# Reading the interface between a minibinder and a type IV pilin

The surface this binder covers runs along a helical face of a type IV pilin protein from Acidovorax and spreads onto a neighbouring short helix and its loops. Small glycine and alanine residues lie there among aromatic, polar and charged side chains. The binder, a 68-residue miniprotein, lays two helices across it.

Target sequence: MAYPSYAEYIRRGHRAEARAGLLQAAQWLERAATATGTYPASGDFPTTLTKVPNDRYDIAYTPGAVPISTFTLKATRKGGQAGDKCGDYTLSHTGKRDNENLSGGATVADCWGK

Starting binder sequence: MSEEEMDAAIDARFDEFEERAEEFQRRFFESQTGDLLRNGDEALSELQEVYNRMFQEAMEAAERIAAQ

This is the structural model for those sequences.
Amino acid sequence: MAYPSYAEYIRRGHRAEARAGLLQAAQWLERAATATGTYPASGDFPTTLTKVPNDRYDIAYTPGAVPISTFTLKATRKGGQAGDKCGDYTLSHTGKRDNENLSGGATVADCWGK
Amino acid sequence: MSEEEMDAAIDARFDEFEERAEEFQRRFFESQTGDLLRNGDEALSELQEVYNRMFQEAMEAAERIAAQ
């Protein structure tokens, strides 16, 4: 009777927030690479981009080896989002969208579509 | 409204948020305001405030749908 539940729509919202945050960070990284010729070292990644406004994910930037031509961004769930079936979101320098720690039969395609 | 219709309506509100956020982010990074030579933390904080406003609007819309 009660689905989608209030809890489920809250989790969907924060998933969308995580995806938007990853794309925001990726666009910053592409601009940095355009300006300087390479993706930045991990210490140069802005701390502002490691968070989403509602604190349900932390975003980490992992650059590849020097000369830095690759990266992975990962949004790790936390707080009220910790049990979410879509787990953690990742986005790479190629635009590859993926998830880690999926559960409950969740798929990458569904998690990036919802 | 059926459960299927409600589910789809809620999904649409979050899809709209993501599209709006992506378009705004693109415009932001194409503008001089998004230039890496500016104070990046202040400009990025402004971007996140706009993003959060769009997100809160989507959440409020989803809440209204779920309350039906």

Every structure and binding outcome here is a computer prediction, not a measurement. Each variant makes one change to the best design so far and is compared with it.

## Around the target's Gln24 and Trp28

What would you expect from asparagine in place of Phe29, on the binder's first helix? Expect weaker binding, most likely. The phenylalanine rests against the target's Gln27, Trp28 and Arg31, whereas asparagine reaches only Arg31. A small amide probably cannot cover this patch as a broad ring does. The starting design remains the best so far.

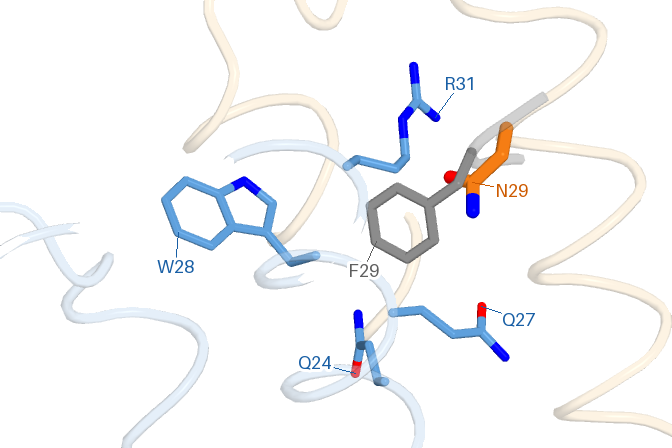
Asparagine (orange) in place of Phe29 (gray), with the target's Gln24, Gln27, Trp28 and Arg31 in blue. Only one of the repeated predictions is pictured each time, with dashes for its possible hydrogen bonds; only those that persist from model to model count as bonds in the text.

Could arginine in place of Leu47, on the second helix, cost the binder some of its grip? Yes, the predicted grip loosens greatly. Arginine keeps leucine's contact with the target's Gln24 and adds a hydrogen bond to it, but binder Leu44 loses touch with the target's Trp28. A long, charged side chain may disturb the local packing by more than new polar contacts repay.

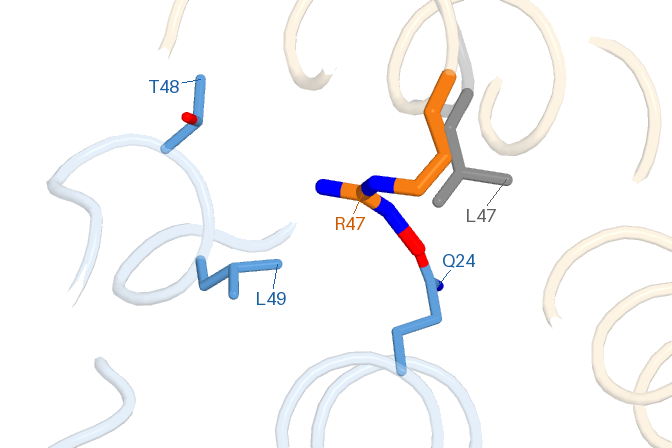
Arginine in place of Leu47, with the target's Gln24, Thr48 and Leu49.

## The target's Gly13 patch and Leu49 edge

What verdict would you give isoleucine in place of Phe55, on the second helix? Neutral; predicted binding is about flat. The ring lies on the target's Gly13, His14, Glu17 and Asn54, while isoleucine covers Gly13, Glu17 and Pro53. Binder Asn52 and Gln56 lose their hydrogen bonds to Asn54, yet another sizeable nonpolar side chain seems to serve. Phe55 is kept.

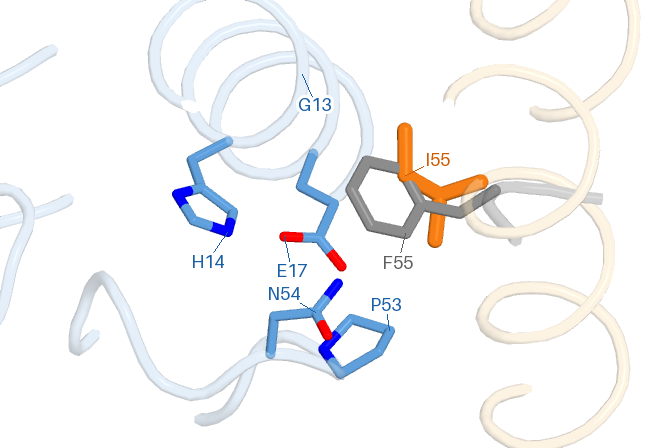
Isoleucine in place of Phe55, with the target's Gly13, His14, Glu17, Pro53 and Asn54.

What would you expect with asparagine in place of Phe14, on the first helix? Expect much weaker binding. Phenylalanine sits against the target's Arg12 and Gly13, and the variant cannot be placed reliably on the target, so its contacts are unknown. Glycine has no side chain and plausibly leaves a hollow that a large nonpolar ring fills well.

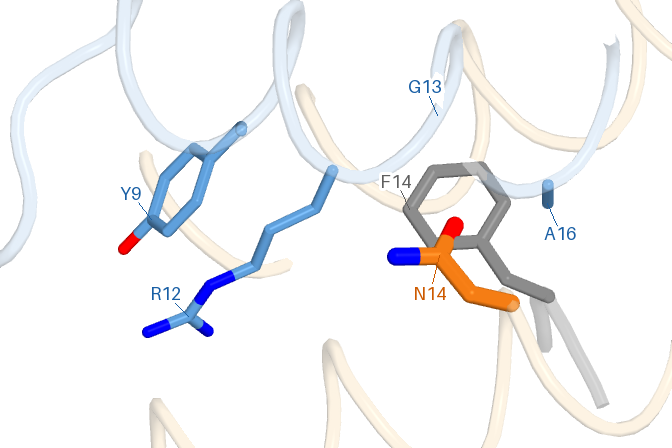
Asparagine in place of Phe14, with the target's Tyr9, Arg12, Gly13 and Ala16.

Could asparagine in place of Phe55 loosen the binder's hold? Yes, the modelled hold is far weaker. Asparagine hydrogen-bonds to the target's Glu17 and Asn54 but gives up the ring's contact with Gly13 and His14. Since isoleucine is tolerated and still covers Gly13, nonpolar coverage appears to matter more here than hydrogen bonding.

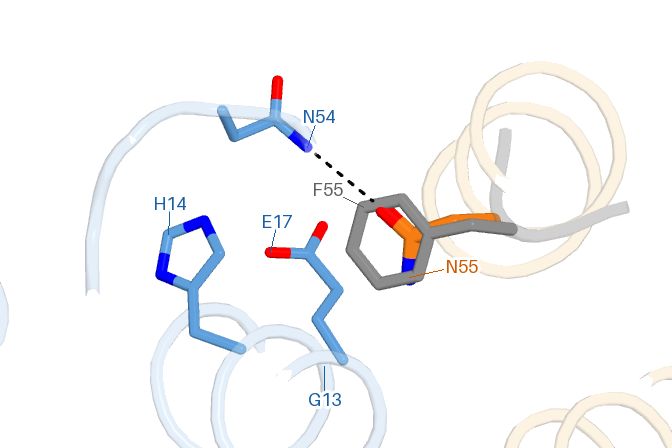
Asparagine in place of Phe55, with the target's Gly13, His14, Glu17 and Asn54.

How would you judge valine in place of Leu44, on the second helix? Neutral; computed binding hardly moves. Leucine touches the target's Trp28, Pro46, Thr48 and Leu49, and the shorter valine keeps only Thr48 and Leu49. New contacts elsewhere may compensate, including binder Asp41 against the target's Pro46 and binder Leu36 against its Arg31. Leu44 stays.

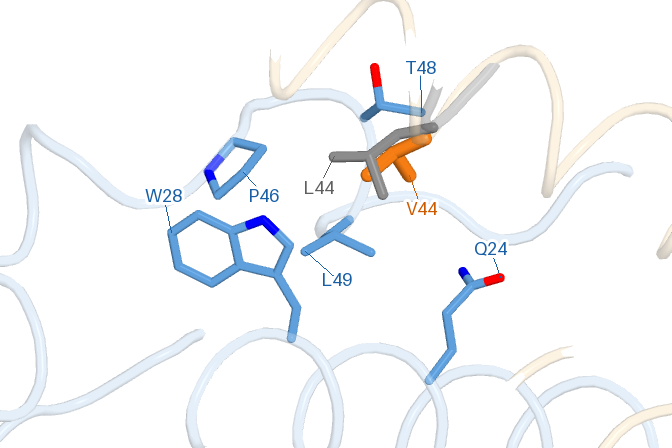
Valine in place of Leu44, with the target's Trp28, Pro46, Thr48 and Leu49.

What should happen with valine in place of Phe14? Expect weaker binding, probably. Where the ring presses on the target's Arg12 and Gly13, valine only grazes those residues and Ala16. Being nonpolar is apparently not enough at this position, and the side chain also needs reach.

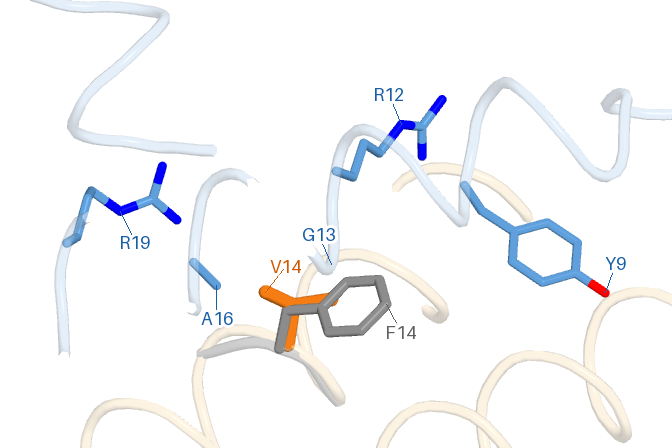
Valine in place of Phe14, with the target's Arg12, Gly13 and Ala16.

## Along the binder's first helix

Could glutamate in place of Ile10 cost the binder some grip? Yes, the predicted grip loosens sharply. Isoleucine lies against the target's Tyr9, while the glutamate variant has no dependable bound arrangement. A carboxylate is costly to pull out of water and is probably a poor partner for the aromatic ring.

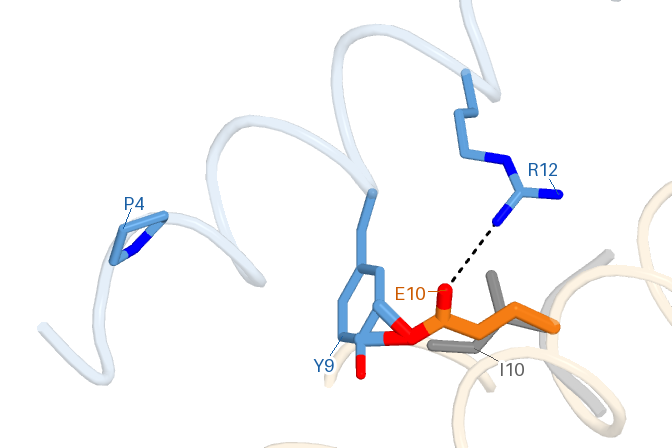
Glutamate in place of Ile10, with the target's Pro4, Tyr9 and Arg12.

What is your verdict on tryptophan in place of Glu22? Neutral; predicted binding stays about level. Glutamate only brushes the target's Gln27, whereas tryptophan settles against its Ala20 and Leu23. The contacts do not explain why this added packing brings no clear gain, and the change is not carried forward.

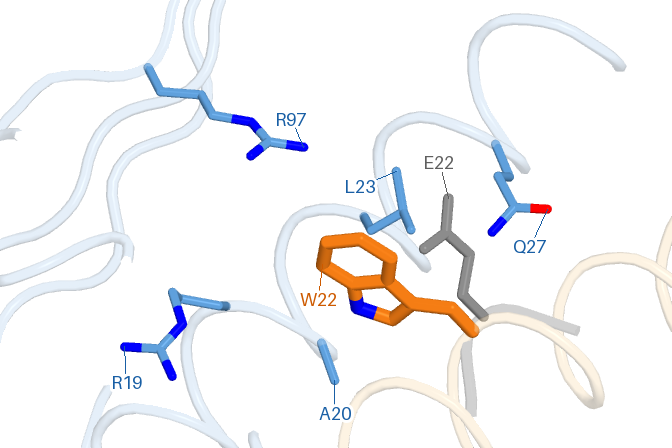
Tryptophan in place of Glu22, with the target's Ala20, Leu23 and Gln27.

What would you expect from asparagine in place of Phe17? Expect far weaker binding. The ring spans the target's Ala16, Glu17 and Ala20, and with asparagine the binder's placement becomes uncertain. The alanines likely form a low, nonpolar shelf that suits a broad ring better than a short polar group.

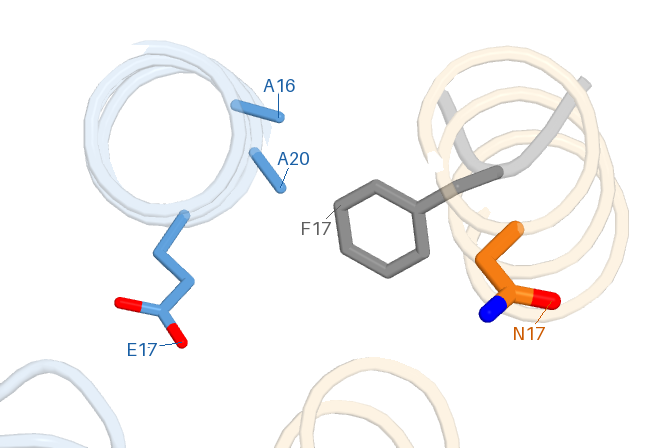
Asparagine in place of Phe17, with the target's Ala16, Glu17 and Ala20.

Might arginine in place of Phe14 weaken the binder's hold? Yes, the computed hold weakens greatly. No trustworthy arrangement emerges to show what replaces the ring's contact with the target's Arg12 and Gly13. Arginine has length, but it would bring a positive charge near Arg12. Together with asparagine and valine, it suggests that this position needs both bulk and nonpolar character.

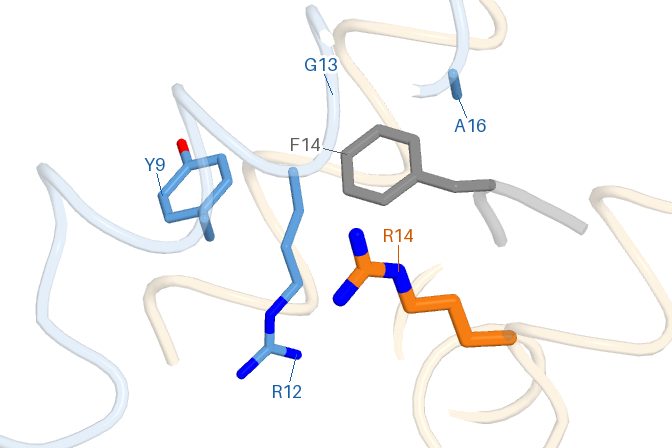
Arginine in place of Phe14, laid onto the earlier design's pose, with the target's Tyr9, Arg12, Gly13 and Ala16.

How would you rate serine in place of Ile10? Unfavourable; predicted binding falls steeply. The isoleucine that meets the target's Tyr9 is gone, and the variant's position on the target is unresolved. Serine is uncharged, so the problem it shares with glutamate is probably the loss of nonpolar surface. The starting design is still the best so far.

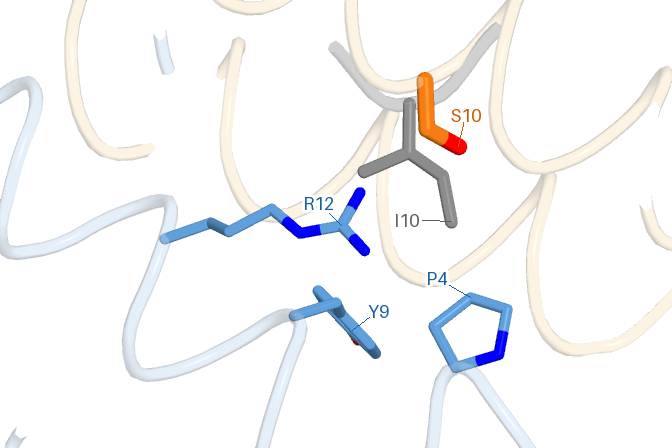
Serine in place of Ile10, laid onto the earlier design's pose, with the target's Pro4, Tyr9 and Arg12.

## The target's Trp28 patch and the binder's N terminus

What would you expect with isoleucine in place of Leu36, on the second helix? Expect stronger binding, probably. Both side chains rest on the target's Trp28, and the variant gains a hydrogen bond from the backbone of binder Arg26 to the target's Gln27. Isoleucine branches closer to the backbone and may subtly reseat this region. The variant becomes the best design so far, and Ile36 is carried forward.

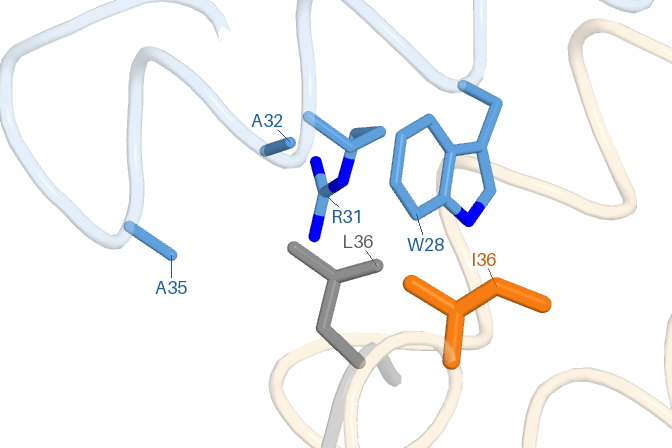
Isoleucine in place of Leu36, with the target's Trp28, Arg31, Ala32 and Ala35.

Could glutamine in place of Met1 cost this design any grip? No, the predicted grip stays much as before. Neither residue makes lasting contact with the target from the loop at the binder's tip, which probably explains the indifference. A hydrogen bond gained between binder Gln48 and the target's Gln24 brings no clear benefit, and Met1 stays.

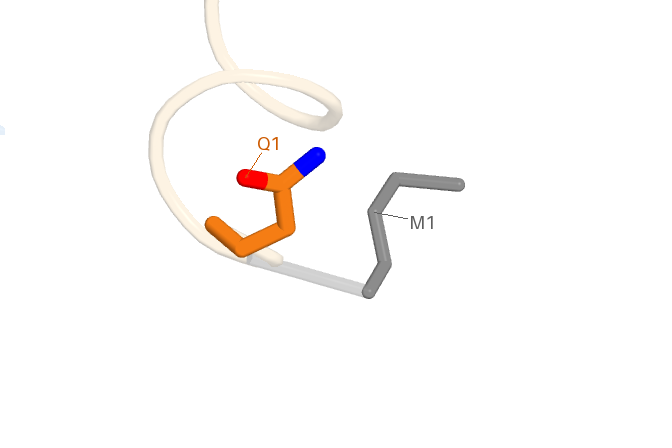
Glutamine in place of Met1, with the old binder laid onto the new pose and no target residue close enough to draw.

What verdict would you give leucine in place of Phe29? Unfavourable; modelled binding goes down. In the best design so far, the ring touches the target's Gln24 as well as Gln27, Trp28 and Arg31. Leucine keeps all but Gln24. As both leucine and asparagine fall short, the breadth of the aromatic ring seems to matter.

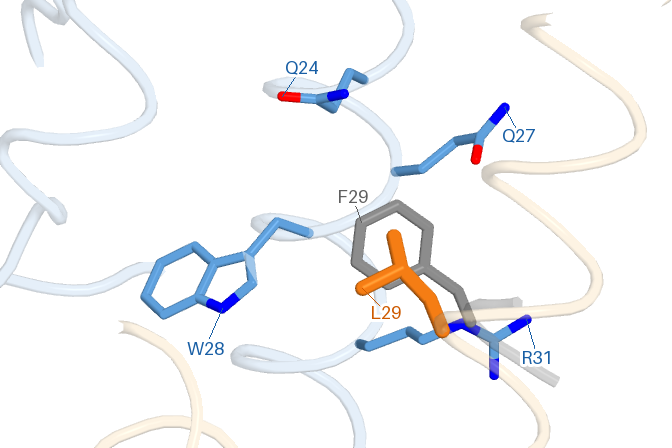
Leucine in place of Phe29, with the target's Gln24, Gln27, Trp28 and Arg31.

## The middle of the binder's second helix

What should follow from isoleucine in place of Leu47? Expect weaker binding, most likely. Leucine sits against the target's Gln24, which isoleucine scarcely reaches, and binder Gln25 loses its hydrogen bond to the backbone of the target's Ala20. With arginine also disfavoured, leucine's particular shape appears to suit this spot. The same swap helps at binder position 36, so its value depends on the surroundings.

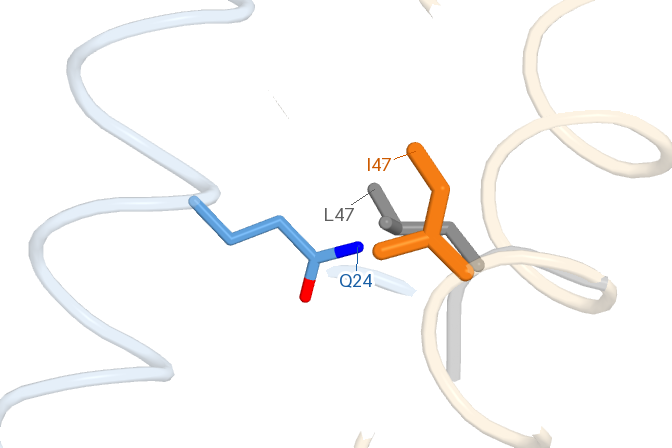
Isoleucine in place of Leu47, with the target's Gln24.

Could serine in place of Asn52 cost the binder some of its hold? Yes, the predicted hold slackens. Serine still touches the target's Pro53 but lacks asparagine's hydrogen bond to the target's Asn54, and binder Gln56 loses its bond to Asn54 too. Serine is probably too short to support this polar network.

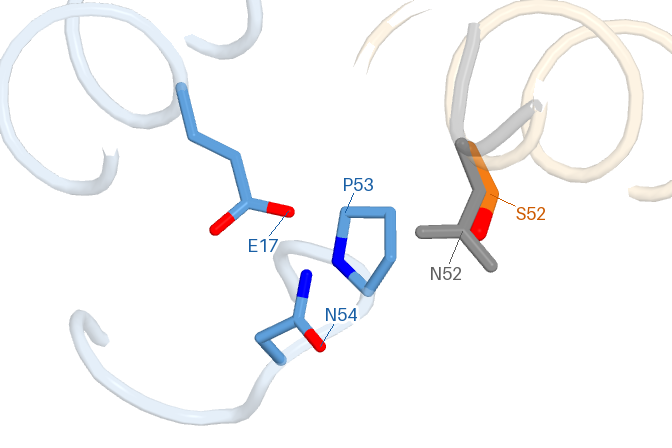
Serine in place of Asn52, with the target's Glu17, Pro53 and Asn54.

How would you judge valine in place of Tyr51? Favourable; predicted binding goes up. Tyrosine lies against the target's Glu17, Ala20 and Pro53 and hydrogen-bonds to the Glu17 backbone, while valine merely skims the target's Gln24. These contacts do not explain the gain, though a smaller side chain might let the neighbours settle more comfortably. Val51 is kept.

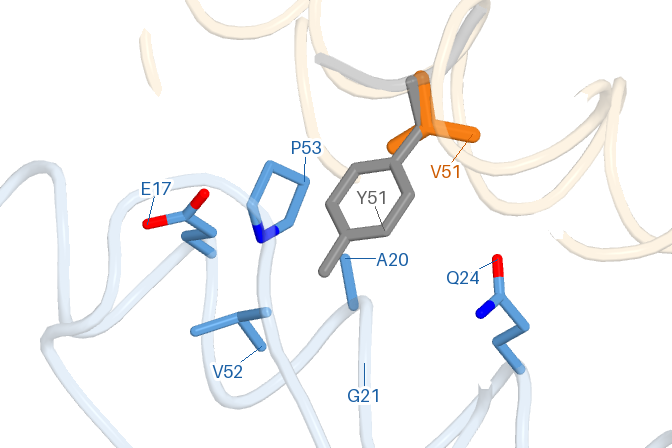
Valine in place of Tyr51, with the target's Glu17, Ala20, Gln24 and Pro53.

## The whole interface

The best design overall has isoleucine in place of Leu36 and valine in place of Tyr51, and it is predicted to bind far better than the starting design.

Final binder sequence: MSEEEMDAAIDARFDEFEERAEEFQRRFFESQTGDILRNGDEALSELQEVVNRMFQEAMEAAERIAAQ

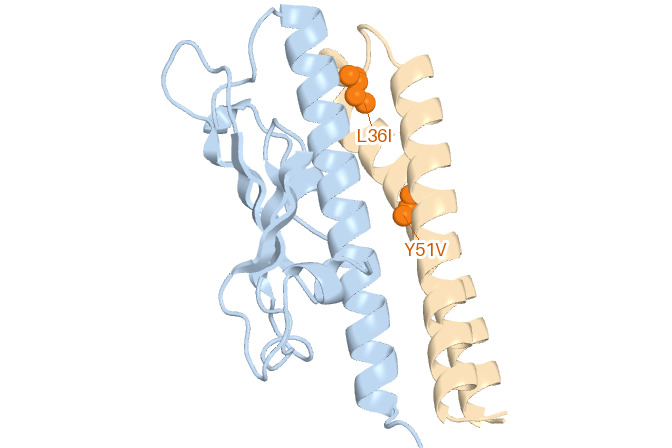
The final complex, with the target in pale blue, the binder in pale orange and the changed side chains, Ile36 and Val51, as orange spheres.

Against this target, the predictions favour a strip of well-fitted nonpolar side chains. On the binder's first helix, that means isoleucine at position 10 against the target's Tyr9, and phenylalanines at 14, 17 and 29 over its Gly13, Ala16 and Trp28 patches, respectively. On the second helix, they favour isoleucine at 36 against the target's Trp28, leucine at 47 against its Gln24, compact valine over tyrosine at 51, and phenylalanine or isoleucine at 55. Binder positions 1, 22 and 44 tolerate the changes tried.

Polar contacts flank this strip. Asparagine is favoured over serine at binder position 52, facing the target's Asn54. Salt bridges persist from binder Asp7 and Asp11 to the target's Arg12, and from binder Glu18 to its Arg19, although no variant tests them.

The predictions argue against polar or charged replacements at binder positions 10, 14, 17, 29, 47 and 55, even where they add hydrogen bonds, and against smaller side chains at 14 and 29. They appear to reward a good fit more than extra contact for its own sake.